Designing a minibinder against an Hpt domain

Target: MKSFATVVASEMTRMPPARPHTYNDFDLAAVRDVIGERPDVLLELVMLANKVGGEQMAEVNASAAARDLARLRFAAHNLRNTLTFLHATKAMAVAERVESLATHHEYVIPSELLMQLNVAFEDVLADLSYFFQFES

Starting binder: DDDDEEREVRRAYRRAKRVLKENPDEAMEAVVSFLRAVLGASARARGRRRRRLLRYVRRLAREVDDVSDASTDSQSRFIRELIRVVIRRLAR

Computed backbone of the complex, before any changes:
Amino acid sequence: MKSFATVVASEMTRMPPARPHTYNDFDLAAVRDVIGERPDVLLELVMLANKVGGEQMAEVNASAAARDLARLRFAAHNLRNTLTFLHATKAMAVAERVESLATHHEYVIPSELLMQLNVAFEDVLADLSYFFQFES
Amino acid sequence: DDDDEEREVRRAYRRAKRVLKENPDEAMEAVVSFLRAVLGASARARGRRRRRLLRYVRRLAREVDDVSDASTDSQSRFIRELIRVVIRRLAR
Repeated sequence: MKSFATVVASEMTRMPPARPHTYNDFDLAAVRDVIGERPDVLLELVMLANKVGGEQMAEVNASAAARDLARLRFAAHNLRNTLTFLHATKAMAVAERVESLATHHEYVIPSELLMQLNVAFEDVLADLSYFFQFES
Repeated sequence: DDDDEEREVRRAYRRAKRVLKENPDEAMEAVVSFLRAVLGASARARGRRRRRLLRYVRRLAREVDDVSDASTDSQSRFIRELIRVVIRRLAR
């Protein structure tokens, strides 16, 4: 018992990740495939996507609160494009559905769909936080 | 092979310019593809060749501005900032 606890405490001192991290939605390998092996450029572009994506998600939420479907369509389209750069296909699919409903003007956007988009985007943000902390 | 890389940059530039004019909503992929070609070629480019790559990137930045209306468009803003990042790296 004490021998095990002593060994565990010793080995719990900061170990670097030994295995590739599995992202929820961010496809780092796909982004690298597009922009090549330039770590400084990759970091700057992912930082930009994080900033712009956050602004776009806020605009989606504001447009939905205002019940402005044309504004919402535009915001969801722009968010989807930013997510395309990250190859975040799960969040893209939800953003595309929001855009589609807003484009047709036939429905009030369901609050559950907007919640689903916000949750999917938070998962992308968590992936990017991991990237900034451990892989940048 | 330096001529091959520059030929690829020119092809990608023409495609991105065309997409910007004809279907700007789909321009993101074409712009990223062009910037990838430029970054690839820049790995081996020095002096005059590097300055030529920078001129292509600056030309595309102007094409983006020509297509965007005066109102703020977050997609156009993102594309412009992406191009600015690459310009900064090449001008170094």

The target is an Hpt domain-containing protein from unclassified Betaproteobacteria, and the binder is a helical chain of 92 residues. The site spans the target's Asp33 to Glu55 and Phe74 to His87, mostly helix with short stretches of loop. All structures and binding outcomes here are predictions from a modeled interface, not measurements. Each substitution is made in the binder, on the best design so far.

Design 1. Q: The starting binder has no reliable placement on the target, so its contacts are unknown. What do p.Ser74Tyr and p.Leu82Gln, both in helix 4, do? A: Predicted affinity decreases. The binder still cannot be placed, leaving no contacts to explain the drop, and the starting sequence stays.

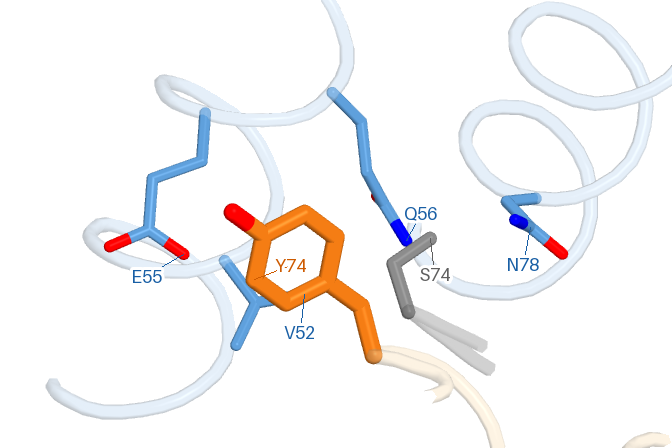
Close-up of p.Ser74Tyr with target Val52, Glu55, Gln56 and Asn78, showing the old side chain in gray, the new one in orange and target residues in blue. In every panel, a dashed line is a polar contact in that particular model; the description keeps to bonds found in a majority of the models.

Design 2. Q: Binder Val32 in helix 2 and Arg88 in helix 4 have no assignable partners yet. How does p.Val32Thr with p.Arg88Gln fare? A: Computed binding is about the same. The placement remains uncertain, and neither substitution is kept.

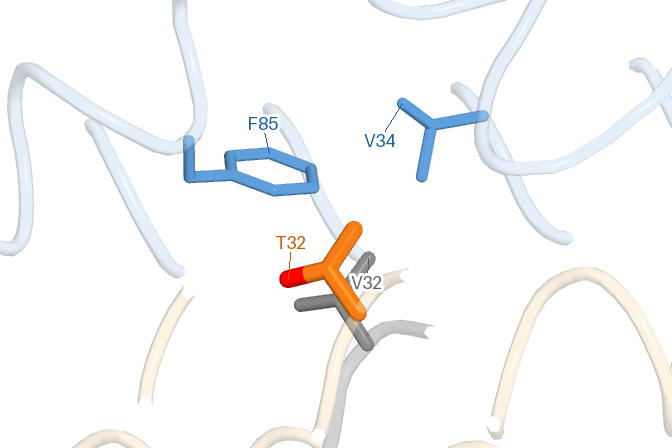
Close-up of p.Val32Thr with target Val34 and Phe85.

Design 3. Q: Binder Met28, in helix 2, also has no known partner. What follows from p.Met28Gln alone? A: Predicted affinity increases, making this the best design so far. The binder now takes a defined position, with Gln28 hydrogen-bonded to the backbone of target Asn81. Glutamine's amide can donate a hydrogen bond, unlike methionine's side chain, and this probably helps fix the orientation.

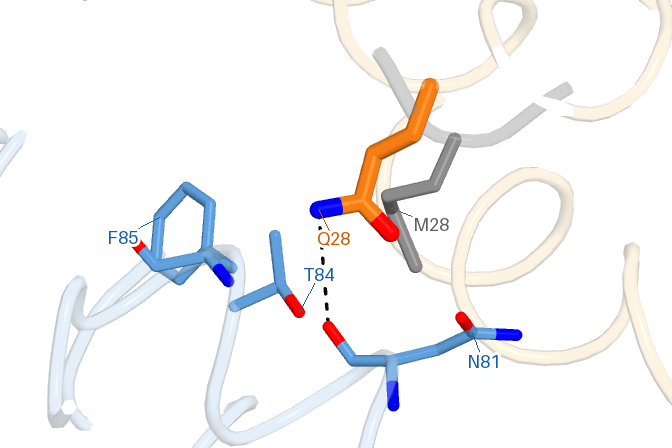
Close-up of p.Met28Gln with target Asn81, Thr84 and Phe85.

Design 4. Q: Binder Val19, in helix 1, makes no lasting target contact, while Gln28 bonds to target Asn81. What happens with p.Val19Ala and p.Gln28Met? A: Computed binding goes down, and the pair is dropped. The placement becomes uncertain again. Losing the amide at 28 is the likely cause, given design 3, although Ala19 may contribute.

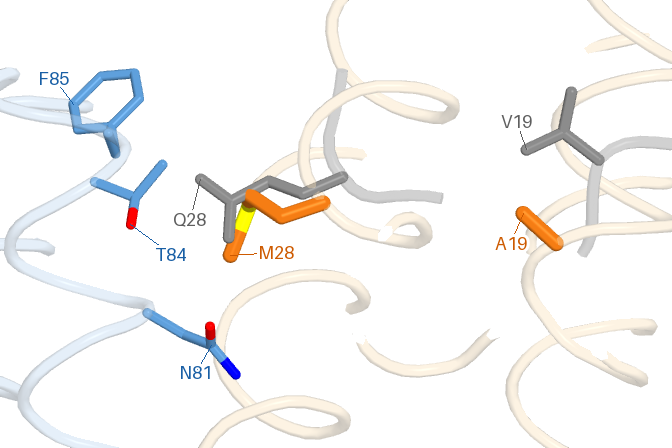
Close-up of p.Gln28Met and p.Val19Ala with target Asn81, Thr84 and Phe85.

Design 5. Q: Binder Phe78, in helix 4, rests against target Leu48, Ala49, Val52 and Phe85. What is the effect of p.Phe78Leu? A: Predicted affinity decreases, so Phe78 stays. The variant has no dependable binding position. Leucine is also hydrophobic, which suggests that this patch needs the size and flat face of the ring.

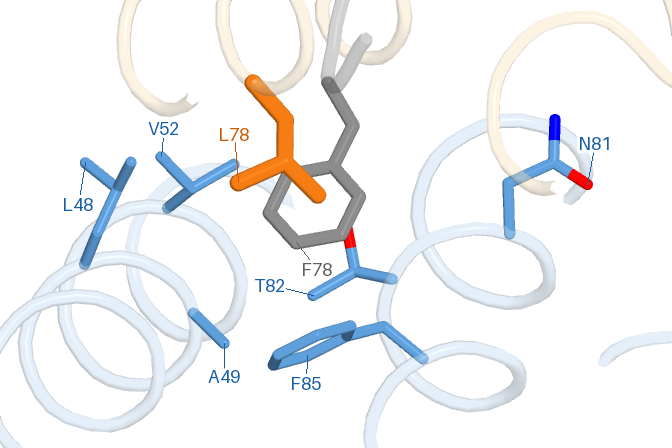
Close-up of p.Phe78Leu with target Leu48, Ala49, Val52, Asn81, Thr82 and Phe85.

Design 6. Q: Binder Ser71 sits in a loop with no stable target contact, and Leu82 lies against target Leu45 and Leu48. How do p.Ser71Leu and p.Leu82Gln perform? A: Computed binding goes down sharply, and both are discarded. The model can no longer place the binder. A polar amide is probably costly to bury against leucines, but the loop substitution could share the blame.

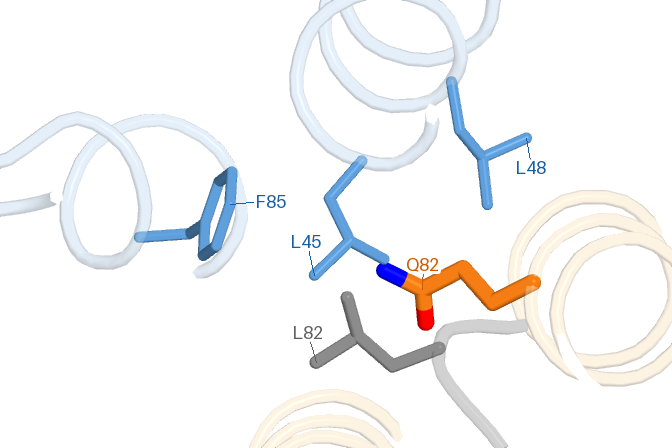
Close-up of p.Leu82Gln with target Leu45, Leu48 and Phe85.

Design 7. Q: Binder Arg36, in helix 2, hydrogen-bonds to the backbone of target Asp33 and Val34 and touches Val34 and Ile35. Arg92, at the binder's tip, has no regular partner. What about p.Arg36Lys with p.Arg92Leu? A: Predicted affinity is essentially unchanged, and neither is adopted. Lys36 keeps the bond to Asp33 and the contact with Val34, while Leu92 finds no partner. Arginine's additional contacts at 36 appear to add little.

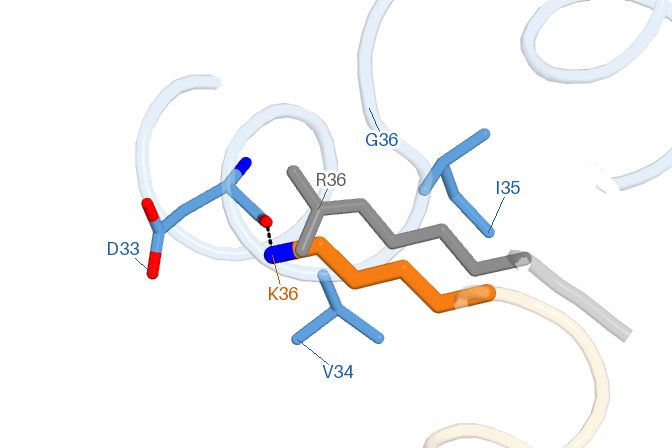
Close-up of p.Arg36Lys with target Asp33, Val34, Ile35 and Gly36.

Design 8. Q: Binder Arg92 has no consistent contact with the target. What does p.Arg92Lys do by itself? A: Computed binding holds level, and Arg92 stays. Lysine likewise engages nothing, so this terminal position seems to lie outside the interface.

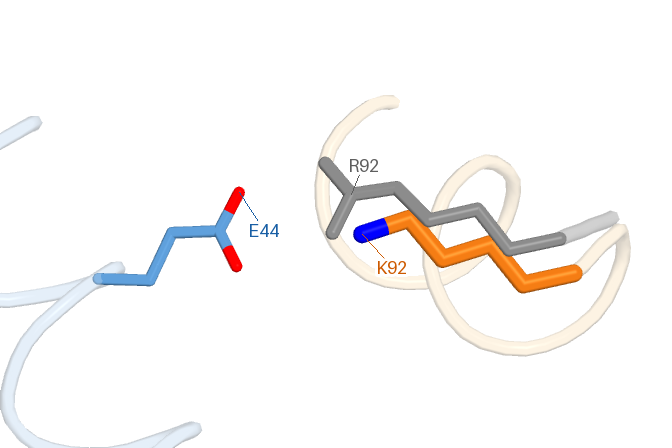
Close-up of p.Arg92Lys with target Glu44.

Design 9. Q: Binder Leu39, in helix 2, touches target Val41 and bonds through its backbone to target Arg38. Binder Phe78 covers the patch around target Leu48. What comes of p.Leu39Tyr with p.Phe78Leu? A: Predicted affinity decreases steeply, and the pair is rejected. No clear placement survives. The drop exceeds that for Leu78 alone, suggesting that bulky tyrosine also fits poorly at 39.

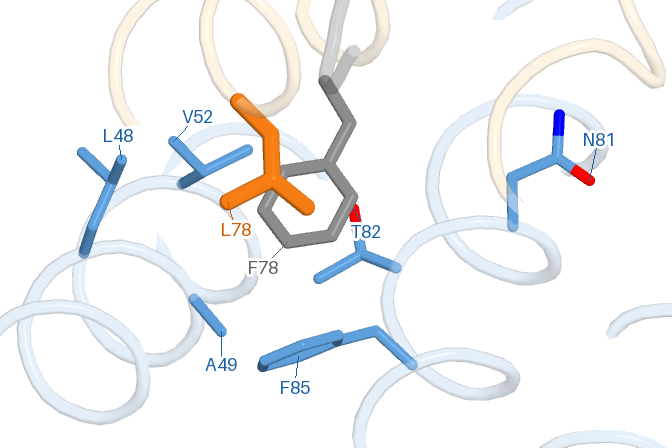
Close-up of p.Phe78Leu with target Leu48, Ala49, Val52, Asn81, Thr82 and Phe85.

Design 10. Q: Binder Leu82 contacts target Leu45 and Leu48. How does p.Leu82Asn fare? A: Computed binding goes down by a large margin, so Leu82 stays. The binder loses its defined position. This single substitution shows that 82 matters, probably because a short polar side chain cannot cover the target's nonpolar surface.

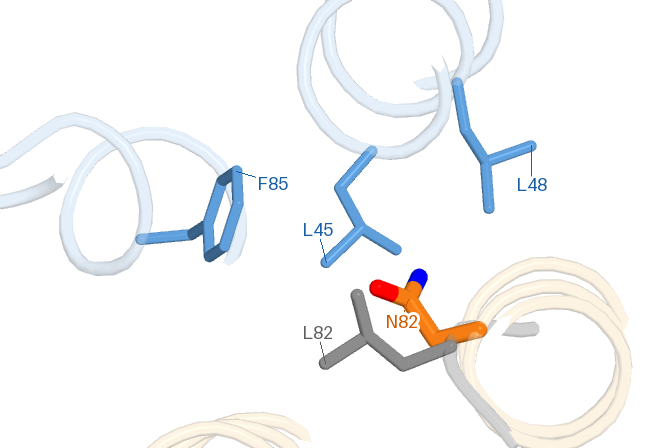
Close-up of p.Leu82Asn with target Leu45, Leu48 and Phe85.

Design 11. Q: Binder Val32 only grazes target Val34, and binder Leu39 sits by target Arg38 and Val41. What do p.Val32Ala and p.Leu39Glu do? A: Predicted affinity decreases, and neither is retained. The placement is unreliable. Glutamate might be expected to pair with Arg38, but giving up nonpolar contact with Val41 may cost more. The share due to Ala32 is unknown.

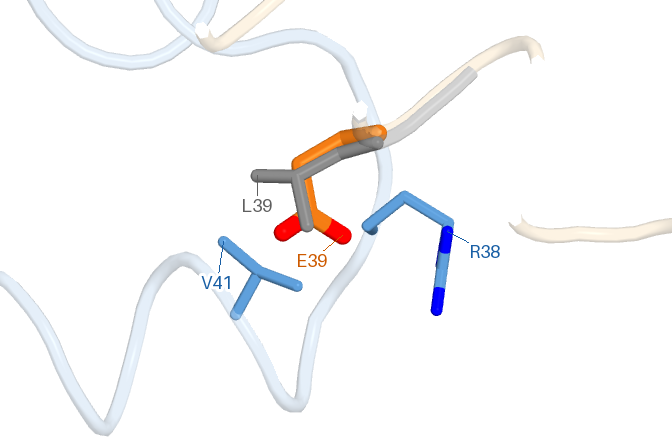
Close-up of p.Leu39Glu with target Arg38 and Val41, the variant laid onto the earlier design's pose.

Design 12. Q: Binder Ser74 brushes target Asn78, and binder Leu82 meets target Leu45 and Leu48. What is the result of p.Ser74Gly with p.Leu82Phe? A: Computed binding goes up substantially, and both enter the best design so far. Gly74 has no persistent contact, while Phe82 lies against target Leu45 and Phe85. A larger aromatic side chain plausibly fills this hydrophobic surface better, though the two substitutions are not tested separately.

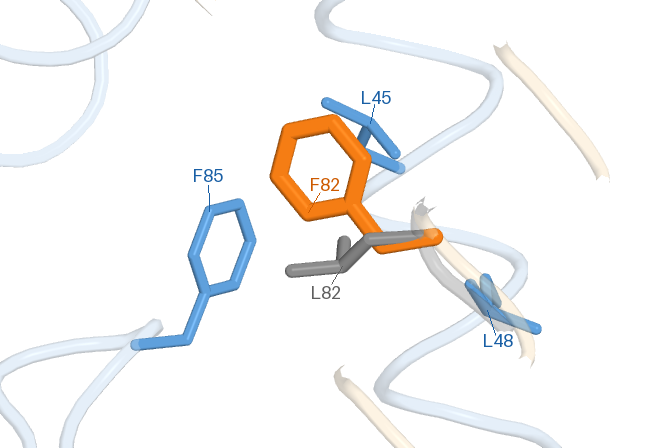
Close-up of p.Leu82Phe with target Leu45, Leu48 and Phe85.

Design 13. Q: Binder Val32 makes marginal contact with target Val34, and Ala43, also in helix 2, has no steady partner. How do p.Val32Gln and p.Ala43Arg perform? A: Predicted affinity increases, and both are carried forward. Gln32 rests on target Phe85 and hydrogen-bonds to its backbone and to His87. Arg43 forms a salt bridge with target Glu37, bonds to its backbone and leans on Arg38. Elsewhere, binder Phe78 gains target Leu45, binder Arg36 trades its Asp33 bond and Val34 contact for packing on Asp33, and binder Arg89 leaves target Val41. Both longer side chains seem to reach polar partners that the old ones could not, so either may drive the gain.

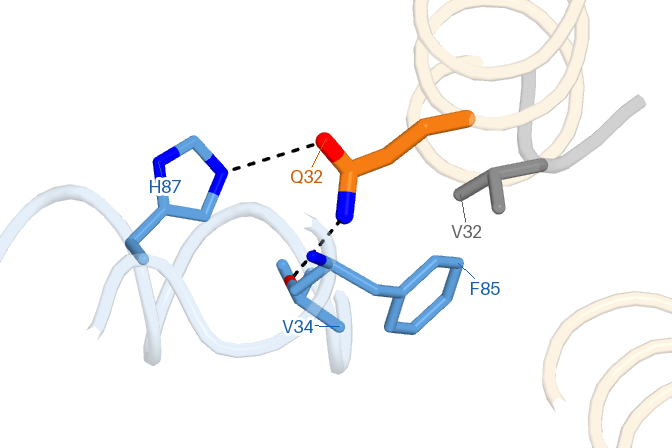
Close-up of p.Val32Gln with target Val34, Phe85 and His87.

Design 14. Q: Binder Arg77, in helix 4, forms a salt bridge with target Glu55, touches Val52 and sits near the like-charged Lys51. Binder Phe78 now contacts target Leu45, Leu48, Ala49, Val52, Thr82, Phe85 and Leu86. What follows from p.Arg77His with p.Phe78Ile? A: Computed binding goes down heavily, and both are discarded. His77 keeps only Val52, and Ile78 only Leu48, Ala49 and Phe85. The binder shifts, and its Gln32 loses target Phe85 and His87. The missing salt bridge and reduced hydrophobic cover may both count.

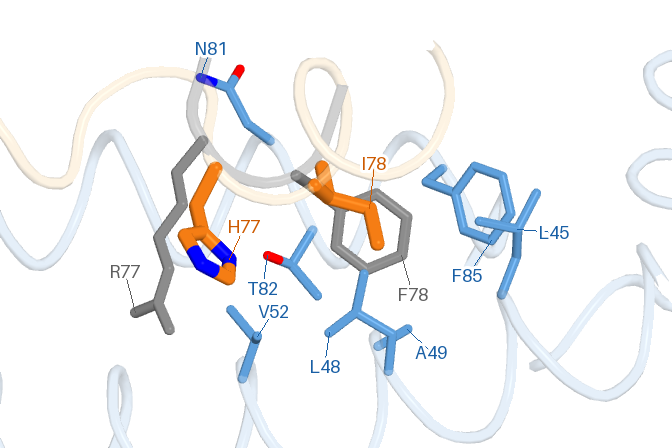
Close-up of p.Phe78Ile and p.Arg77His with target Leu45, Leu48, Ala49, Val52, Asn81, Thr82 and Phe85.

Design 15. Q: With binder Arg77 paired to target Glu55 and binder Phe78 on the hydrophobic patch, what do p.Arg77Met and p.Phe78Leu do? A: There is a large decrease in predicted affinity, so neither stays. The binder cannot be positioned with confidence. Methionine is long but uncharged and cannot form the salt bridge, which probably compounds the cost of Leu78 seen in design 5.

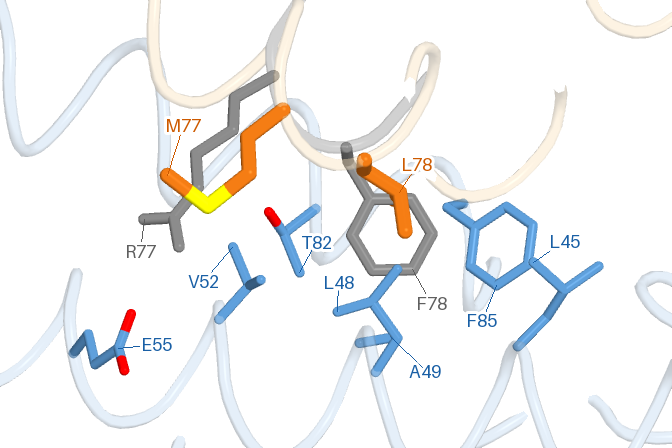
Close-up of p.Phe78Leu and p.Arg77Met with target Leu45, Leu48, Ala49, Val52, Glu55, Thr82 and Phe85.

Design 16. Q: Binder Arg77 and Arg88 form salt bridges with target Glu55 and Glu44, respectively. What happens with p.Arg77Phe and p.Arg88Asn? A: Computed binding goes down markedly, and the arginines stay. Phe77 touches only target Val52, and Asn88 has no lasting partner. Binder Gln32 also loses its contacts, and new ones from binder Arg36, Gly74 and Gln75 evidently fail to compensate. With Phe78 still present, the result points to the charge pairs, without showing which matters more.

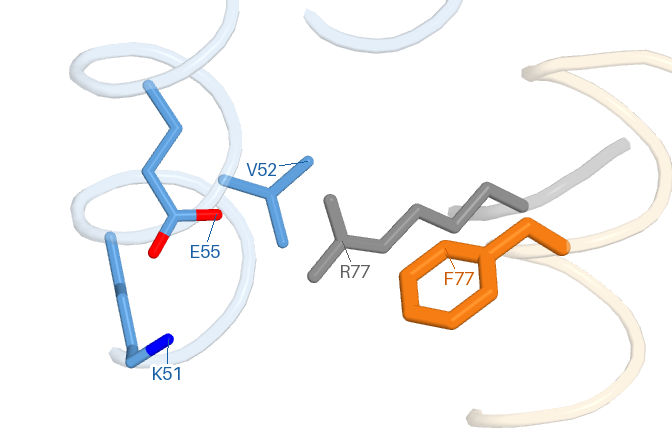
Close-up of p.Arg77Phe with target Lys51, Val52 and Glu55.

Design 17. Q: Binder Gln28 touches target Asn81 and bonds to its backbone, while binder Leu39 contacts target Ile35 and Val41. How does p.Gln28Leu with p.Leu39Val fare? A: Predicted affinity decreases greatly, and the pair is dropped. Leu28 rests on target Thr84 with no hydrogen bond. The shorter Val39 touches target Ile35 and Gly36 but misses Val41. Both losses may contribute, and the first agrees with the preference for glutamine over methionine at 28.

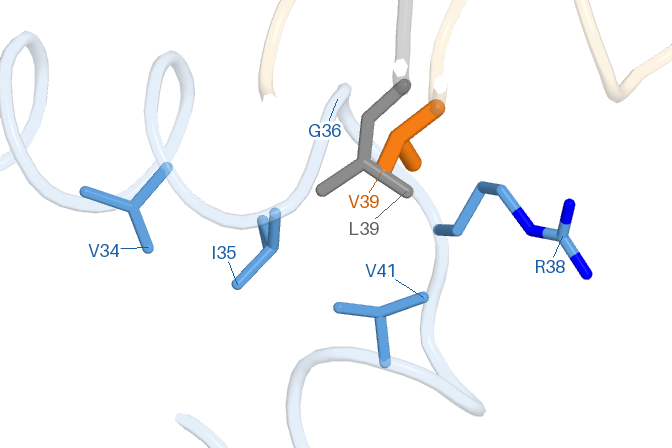
Close-up of p.Leu39Val with target Val34, Ile35, Gly36, Arg38 and Val41.

Design 18. Q: In helix 4, binder Ile79 touches target Phe85, and binder Phe82 now reaches target Val34, Val41, Leu45, Leu48 and Phe85. What is the effect of p.Ile79Leu with p.Phe82Ile? A: Computed binding goes down a long way, and neither is kept. Leu79 loses its contact, and Ile82 retains only Leu45. The binder shifts, bringing its Val85 against target Leu45 and breaking the hydrogen bonds of its Gln32. Isoleucine probably cannot span the surface that the ring covers, though Leu79 may also hurt.

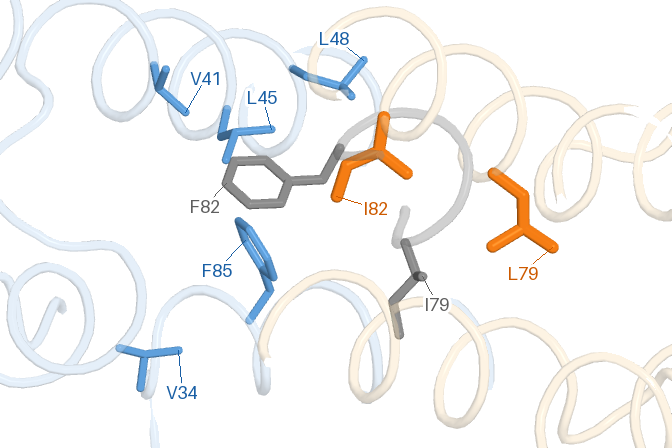
Close-up of p.Phe82Ile and p.Ile79Leu with target Val34, Val41, Leu45, Leu48 and Phe85.

Design 19. Q: Binder Asp73, early in helix 4, has no stable target contact. What does p.Asp73Pro do? A: Predicted affinity stays about the same, and Asp73 remains. Pro73 makes a backbone hydrogen bond to target Asn78, while binder Gln28 stops packing against target Asn81. Proline is often tolerated near the start of a helix, and the small changes in contact may cancel.

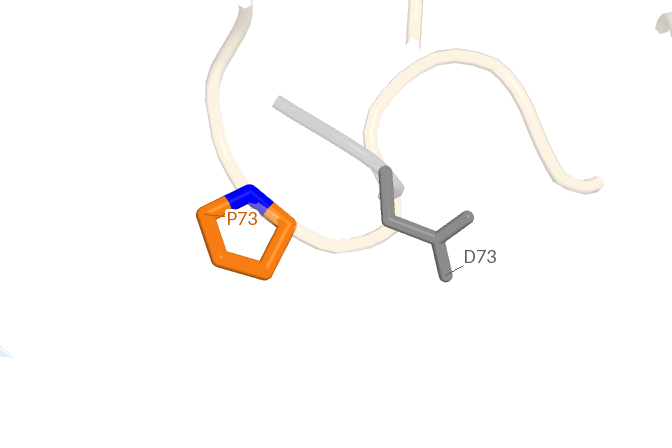
Close-up of p.Asp73Pro, with no target residue close enough to be drawn.

The best design overall is design 13, which carries p.Met28Gln, p.Val32Gln, p.Ala43Arg, p.Ser74Gly and p.Leu82Phe. Its modeled interface is confident, and its predicted affinity is far above that of the starting binder.

Final binder: DDDDEEREVRRAYRRAKRVLKENPDEAQEAVQSFLRAVLGASRRARGRRRRRLLRYVRRLAREVDDVSDASTDGQSRFIREFIRVVIRRLAR

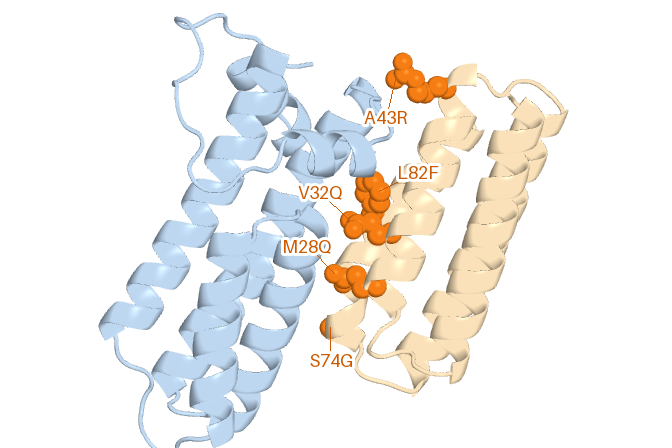
The whole final complex, with the target in pale blue, the binder in pale orange and the side chains that differ from the start as orange spheres.

The predictions favor an aromatic center on binder helix 4. Phe78 and Phe82 cover the target's hydrophobic surface around Leu45, Leu48, Val52 and Phe85, supported by binder Ile79. On helix 2, they favor glutamine at 28 for the backbone of target Asn81 and leucine at 39 for target Ile35 and Val41. Gln32, reaching target Phe85 and His87, and Arg43, reaching target Glu37, are favored as a pair.

At the rim, the modeled interface pairs positive side chains with the target's acids: binder Arg77 with Glu55, Arg88 with Glu44, and Arg89 with Asp40 and Glu44. None of these is tested alone. Binder positions 36, 73 and 92 tolerate the substitutions tried.

The predictions argue against smaller aliphatic residues at 78, polar residues at 82 and loss of the amide at 28. On evidence from paired substitutions only, they also disfavor isoleucine at 82, replacing Leu39, and removing the positive charge at 77.